# Side chains at a minibinder interface

The target is bacterial carbon monoxide dehydrogenase subunit G.

Target sequence: MELAGEHRFRAPRQAVWKALLDPEALREAIPGCEQLERIGEDAYSVTLKVGIAAIKGTYTGTVRIADQQPETSYRMLVTGEGKPGSVEGEAELQLSEDGDGTLVRYRGEVRARGAIARLGSRLLTGAAKLLIGQFFKGMESQLQRRPA

Starting minibinder: SLESERQIQAFINELESELAKETDIEVRAAIKAFIAFFKEPLRALKEARKKGLGYGGYQFAYGIKALFFLLFLEPMAKELVKIEKAEEEAKSHH

Structure prediction before any mutation:
């Protein structure tokens, strides 16, 4: 499944770049959020605790940032482990100037299989774009905290 | 924002409509997992509004969590089907 989109920030490119590479710095405002921890210079551990219907368990993953071009682009490599096995995803992000703001374009690939992939392609893409949009809106809100 | 809450609620409503039409047990399990997962960020956004906190932190955290949820969706749906089949077999006396 391919995911592609963009988001425009009303913030300088350097500020957007820093936020994208250190999302943990924004985490402190979230009560009880222990799901994102830095485990290296360019790596994060993410823990997903699931209590959906009869599914309960802990799923862990690693996000690695690779191929950085400062304030311009990077790749994100995501691996995950859970009871059913392991998963892998990849995304590429690019930043450019947009007036006094920043345009972020992203492109990623996630593999879905079986009947879920056939029925869920439209729903999966819709869900992903909605959630990625919430992520970018949240990040922009933090970057645009009230003027002094 | 209220807009973000409304967008998530609208997507949940769409998922429930799709669930009502779906008969494949594995696909139904995937839709149920989506519905349950999207209810968490909706609750978090409502909680942030109630406490006067900024929405940004909650949206950011659930955005990261959502990326991992999408990676695990198929395995989670298969696990749910296995659990539901086991529960049906345990209750069956026919």
């Amino acid at each position: 499944m391919e995911l592609a989109g963009e988001h425009r920030f009303r913030a300088p490119r350097q500020a957007v770049w820093k936020a994208l590479l250190d999302p943990e710095a924004l985490r402190e405002a979230i009560p009880g959020c222990e799901q994102l921890e830095r485990i290296g210079e360019d790596a994060y551990s993410v823990t997903l605790k699931v209590g959906i219907a009869a599914i309960k368990g802990t799923y862990t993953g690693t996000v690695r940032i690779a191929d950085q071009q400062p304030e311009t682009s990077y790749r994100m490599l995501v691996t995950g482990e859970g009871k059913p096995g392991s998963v892998e995803g990849e995304a590429e992000l690019q930043l450019s100037e947009d007036g006094d703001g920043t345009l972020v374009r992203y492109r990623g690939e996630v593999r879905a299989r079986g009947a879920i992939a056939r029925l869920g392609s439209r729903l999966l893409t819709g869900a992903a774009k909605l959630l990625i949009g919430q992520f970018f809106k949240g990040m922009e809100s933090q970057l645009q905290r009230r003027p002094a | 924002s209220l807009e973000s809450e409304r967008q998530i609620q609208a997507f949940i409503n769409e998922l429930e409509s799709e669930l009502a039409k779906e008969t494949d047990i594995e696909v139904r399990a995937a839709i149920k997992a989506f519905i349950a997962f999207f209810k968490e960020p909706l609750r978090a956004l409502k909680e942030a509004r109630k406490k006067g906190l900024g929405y940004g932190g909650y949206q950011f955290a659930y955005g990261i969590k959502a990326l991992f949820f999408l990676l695990f969706l198929e395995p989670m749906a298969k696990e749910l089907v296995k659990i539901e089949k086991a529960e049906e077999e345990a209750k069956s006396h026919h």

Every structure and binding outcome here comes from computation rather than experiment.

## Contacts along the three helices

The first step changes binder Ile64 to Lys and Phe68 to Ile, both in helix 3. Ile64 rests on target Val46 and Phe135, and Phe68 on a patch including Val46, Val63 and Val78. According to the prediction, this variant binds about as well as the starting design, which remains the running best. Lys64 meets target Ala29 and Phe135, Ile68 only grazes Leu48, and the binder shifts position. The contacts do not explain why so much lost packing is tolerated.

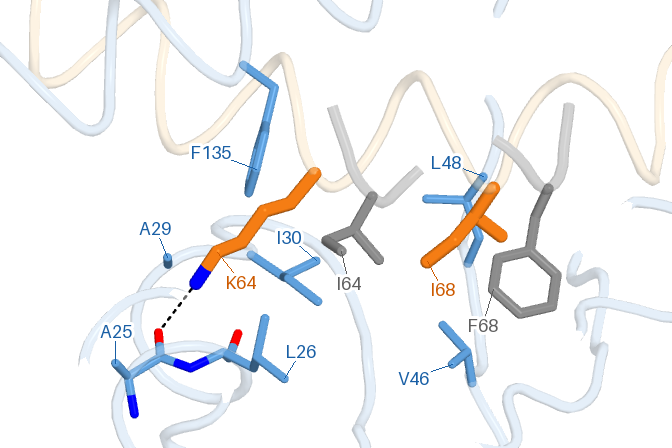
Binder Ile64 to Lys and Phe68 to Ile, with old side chains gray, new ones orange, and target residues including Ala29, Val46, Leu48 and Phe135 blue. Each close-up shows one of several predicted models, with close polar atoms joined by dashes; the text goes by what most predictions agree on, which may be fewer bonds.

In helix 1, binder Glu14 to Leu replaces a residue that forms a salt bridge with target Arg122. Introduce it and what you get is no real shift in predicted binding, so Glu14 stays. Leucine lies against target Leu123, and this hydrophobic contact may offset the lost charge pair.

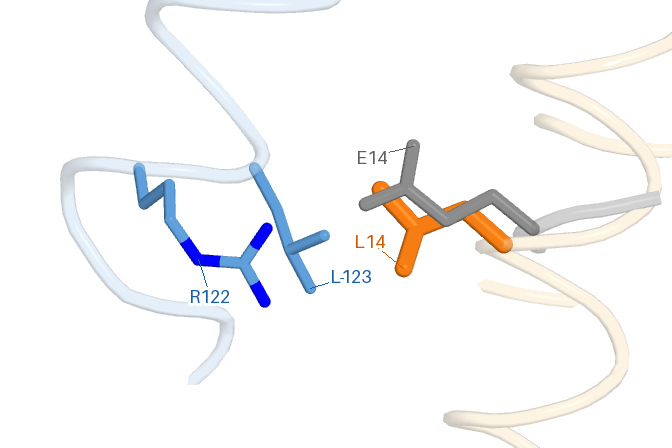
Binder Glu14 to Leu, beside target Arg122 and Leu123.

Binder Pro75, in helix 3, sits against target Pro84. If we change Pro75 to Phe, what we expect to see is steady binding, and proline is retained. The phenyl ring touches the same target proline, so its extra bulk seems to find no further partner.

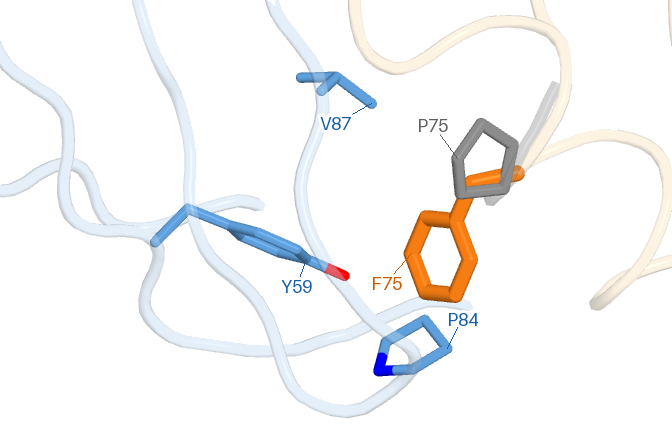
Binder Pro75 to Phe, with target Tyr59, Pro84 and Val87.

Binder Phe38, in helix 2, covers target Ala127, Leu130 and Leu131. Modelled binding after changing Phe38 to Trp remains comparable, and the running best stands. Tryptophan keeps both leucines but loses Ala127, suggesting that a larger ring has little to add here.

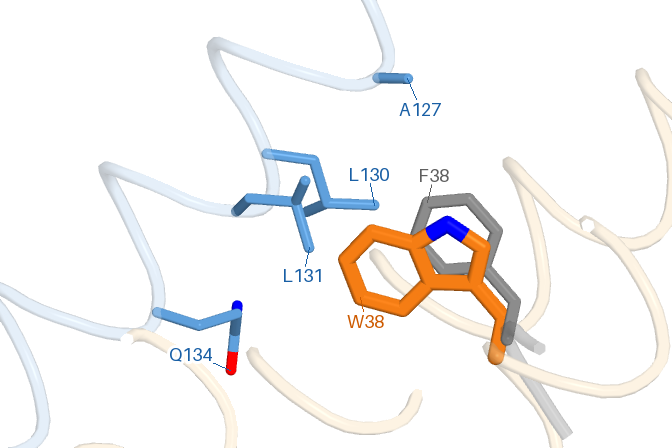
Binder Phe38 to Trp, facing target Ala127, Leu130, Leu131 and Gln134.

## The loop and the start of helix 3

The next step is binder Gly54 to Asn, at a loop position with no lasting target contact. The variant is predicted to bind better than the running best, and Asn54 is carried forward. Its amide forms a hydrogen bond with target Gln142, reaching where glycine has no side chain to offer. This probably helps, even though binder Ser4 and Gln7 lose hydrogen bonds to target Gln134 and Lys137.

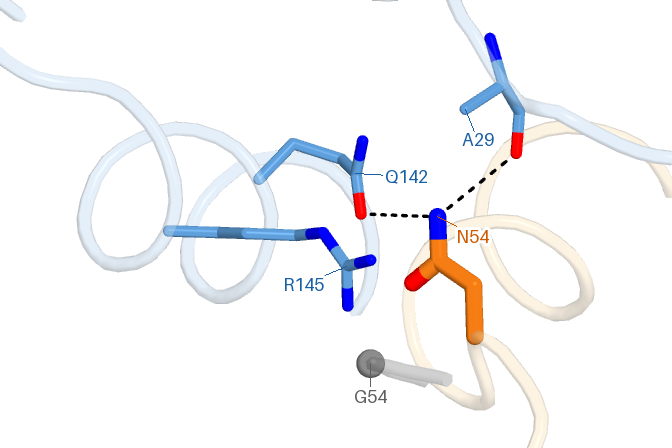
Binder Gly54 to Asn, near target Ala29, Gln142 and Arg145.

Nearby, binder Phe60 nestles among target Pro23, Phe135, Gly138 and Met139. Change Phe60 to Tyr and you get essentially the same computed binding, so the running best is unchanged. Tyrosine trades Pro23 for target Leu26 and keeps the others. Its ring apparently does the same job, while its hydroxyl makes no hydrogen bond to the target in this model.

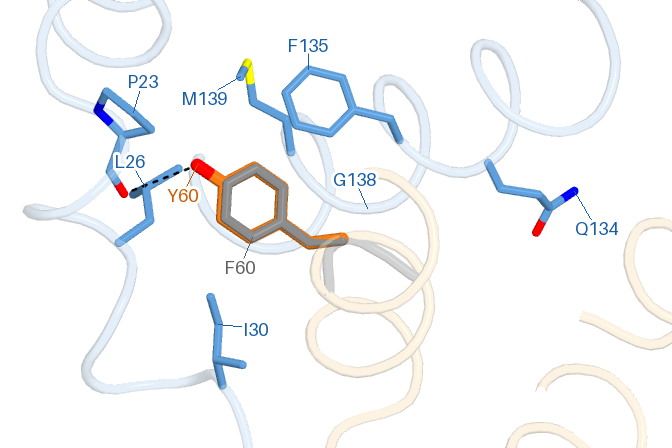
Binder Phe60 to Tyr, among target Pro23, Leu26, Phe135, Gly138 and Met139.

## Helix 2 and the later turns of helix 3

Binder Ala33, in helix 2, only brushes target Ile52. If we change Ala33 to Leu, the prediction is tighter binding, and Leu33 joins Asn54 in the running best. The longer side chain extends toward target Ile52, Ala53 and Ile55. It may cover this hydrophobic patch better, although such light contacts are only a partial explanation.

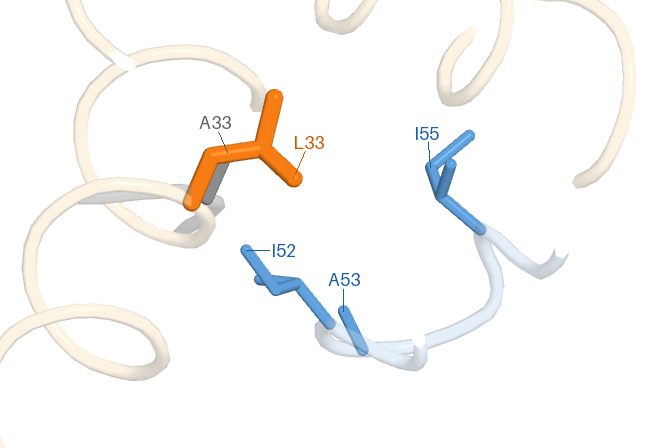
Binder Ala33 to Leu, beside target Ile52, Ala53 and Ile55.

In helix 3, binder Phe72 spreads across target Tyr59, Gly80, Glu81, Gly82 and Val87. Predicted binding after changing Phe72 to Ser deteriorates sharply, so Phe72 stays. Serine retains only Tyr59, and binder Asn54 loses its hydrogen bond. Glycines leave the target backbone open to a flat ring, and a small polar side chain probably cannot cover that surface.

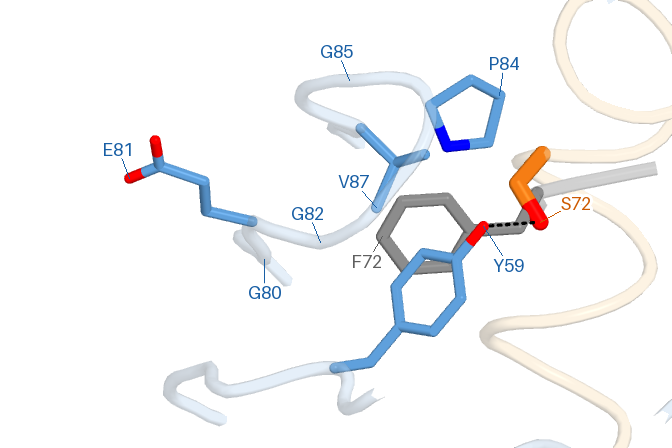
Binder Phe72 to Ser, with target Tyr59, Gly80, Glu81, Gly82 and Val87.

A paired step in helix 2 changes binder Glu26 to Asp and Ala30 to Ser. Glu26 forms a salt bridge with target Arg118, while Ala30 skims Ala115 and Leu119. By the prediction, the variant binds much like the running best, and neither substitution is kept. Asp26 meets target Ala115 instead of Arg118, and Ser30 grazes Ile116. Salt bridges from binder Glu18 and Glu79 also disappear, hinting that these charge pairs contribute little on balance.

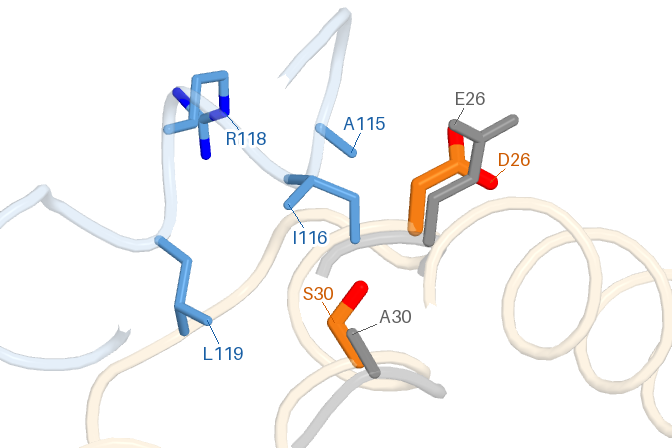
Binder Glu26 to Asp and Ala30 to Ser, near target Ala115, Ile116, Arg118 and Leu119.

Binder Glu79, in helix 3, leans on target Ile55 and pairs its charge with Lys83. Change Glu79 to Gln and the result is no appreciable shift in modelled binding, leaving glutamate in place. The neutral amide keeps Ile55 and forms a hydrogen bond with target Tyr59, plausibly an even exchange for the salt bridge.

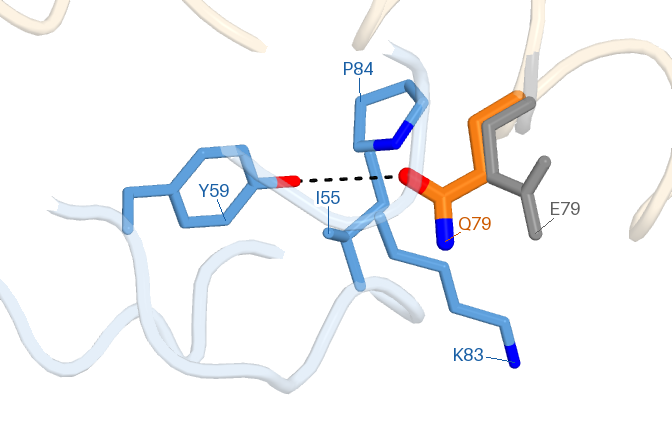
Binder Glu79 to Gln, with target Ile55, Tyr59, Lys83 and Pro84.

## Along the length of helix 3

Next come binder Phe60 to Asp and Tyr62 to His together. In the running best, Phe60 touches target Pro23, Leu26, Ile30, Phe135, Gly138 and Met139, while Tyr62 has no consistent partner. If we introduce both, we see much looser predicted binding, and both are dropped. Asp60 gives up that packing for a hydrogen bond to target Gln142, which binder Asn54 loses, and His62 finds no steady contact. Emptying a hydrophobic pocket is the likely cost, but the pair does not isolate either substitution.

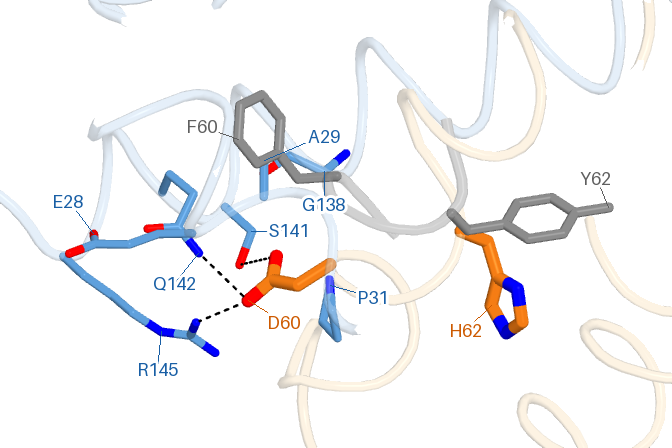
Binder Phe60 to Asp and Tyr62 to His, near target Glu28, Pro31, Gly138, Gln142 and Arg145.

Binder Phe72 to Asn revisits the ring lying over target Tyr59, Gly80 to Gly82, and Val87. Computed binding falls steeply, so phenylalanine is kept. Like serine, asparagine reaches only Tyr59, and the hydrogen bond from binder Asn54 is again lost. The two polar replacements together suggest that this site needs a broad nonpolar surface.

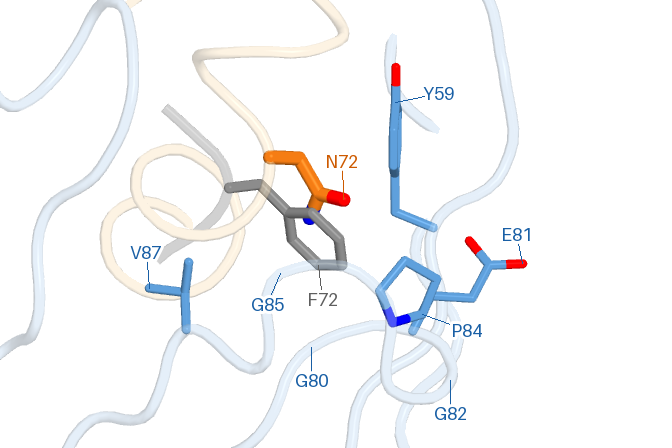
Binder Phe72 to Asn, with target Tyr59, Gly80, Glu81, Gly82 and Val87.

Binder Ala66 to Leu enlarges a side chain that sits against target Leu131. According to the prediction, this variant binds far worse than the running best, and it is set aside. Leucine touches both Leu131 and Ile132 of the target, but binder Asn54 loses target Gln142 and binder Phe60 loses target Pro23. Extra bulk in a tight space may nudge the helix out of place, so added contact need not mean a better fit.

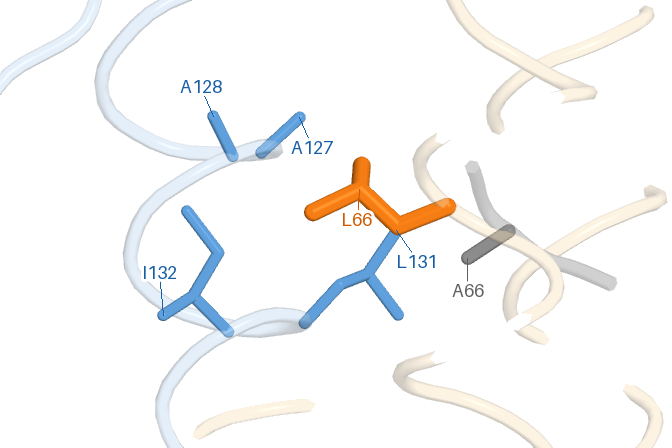
Binder Ala66 to Leu, facing target Ala127, Ala128, Leu131 and Ile132.

Farther along, binder Ile83 rests on target Ala54. Change Ile83 to Val and what you get is a decline in predicted binding, so Ile83 stays. Valine, shorter by one carbon, scarcely reaches Ala54, which suggests that length matters at this edge of the interface.

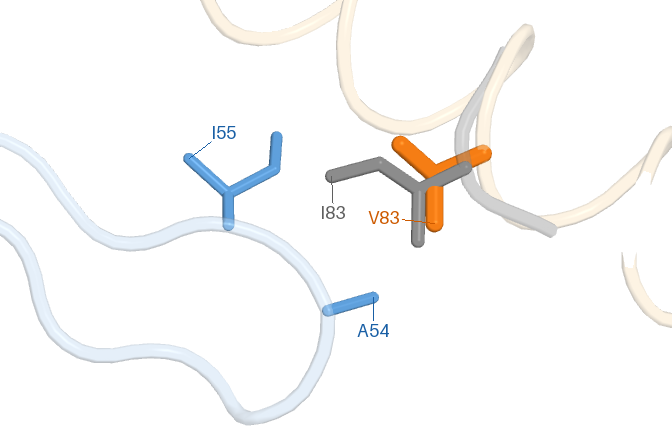
Binder Ile83 to Val, beside target Ala54 and Ile55.

Another step combines binder Phe60 to Tyr with Ala66 to Gly. Phe60 occupies the pocket around target Pro23, Leu26 and Phe135, and Ala66 contacts Leu131. If we introduce both, we see tighter predicted binding, and both are carried forward. Tyr60 fills the pocket, reaches target Arg27 and forms a hydrogen bond with the backbone of Pro23. Gly66 hardly meets target Leu131, which binder Leu67 now contacts.

Removing the methyl group may let the helix settle so that the tyrosine hydroxyl finds a partner. However, Tyr60 alone made little difference before Leu33 was present, and Gly66 is never tried alone, so neither can take the credit.

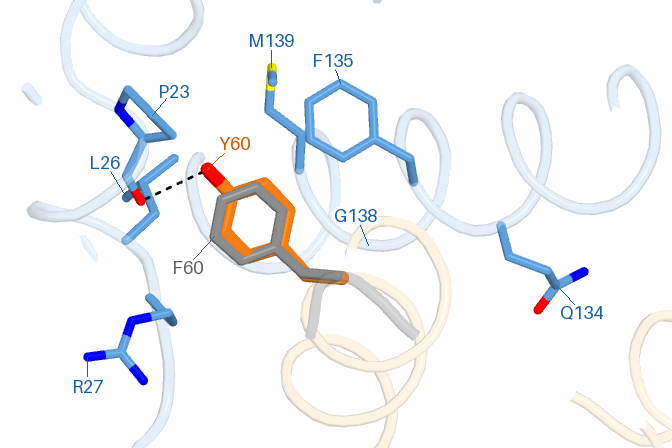
Binder Phe60 to Tyr, among target Pro23, Leu26, Arg27, Phe135 and Met139.

## The whole interface

The best design overall carries Ala33 to Leu, Gly54 to Asn, Phe60 to Tyr and Ala66 to Gly. It is predicted to bind far better than the start, with a confidently modelled interface.

Final sequence: SLESERQIQAFINELESELAKETDIEVRAAIKLFIAFFKEPLRALKEARKKGLNYGGYQYAYGIKGLFFLLFLEPMAKELVKIEKAEEEAKSHH

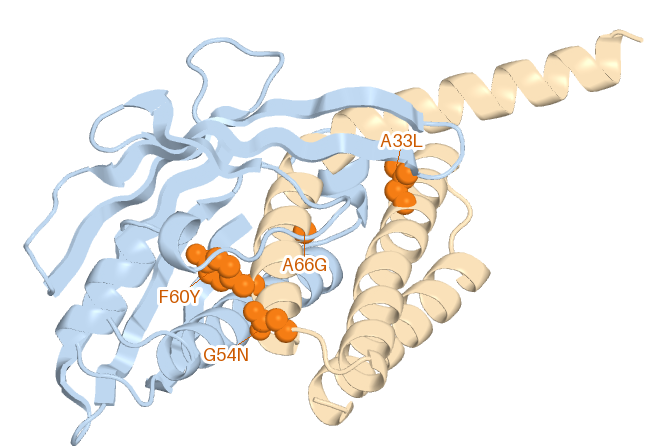
The final complex, with the target pale blue, the binder pale orange and the side chains that differ from the start as orange spheres.

The predictions favor a largely hydrophobic interface centered on binder helix 3. They prefer an aromatic ring at position 72, over target Tyr59 and Gly80, and another at 60, beside target Pro23 and Phe135. Binder position 66 should stay small, and the best combination tried is Gly66 with Tyr60. Around this core, the models favor Leu33 and Ile83 reaching the target stretch from Ile52 to Ile55, and Asn54 offering an amide to target Gln142.

The same predictions argue against small polar residues at binder position 72, bulk at 66, a shorter side chain at 83 and probably a negative charge at 60. Larger rings at 38 and 75 bring no expected gain, and the salt bridges at 14, 26 and 79 each appear replaceable.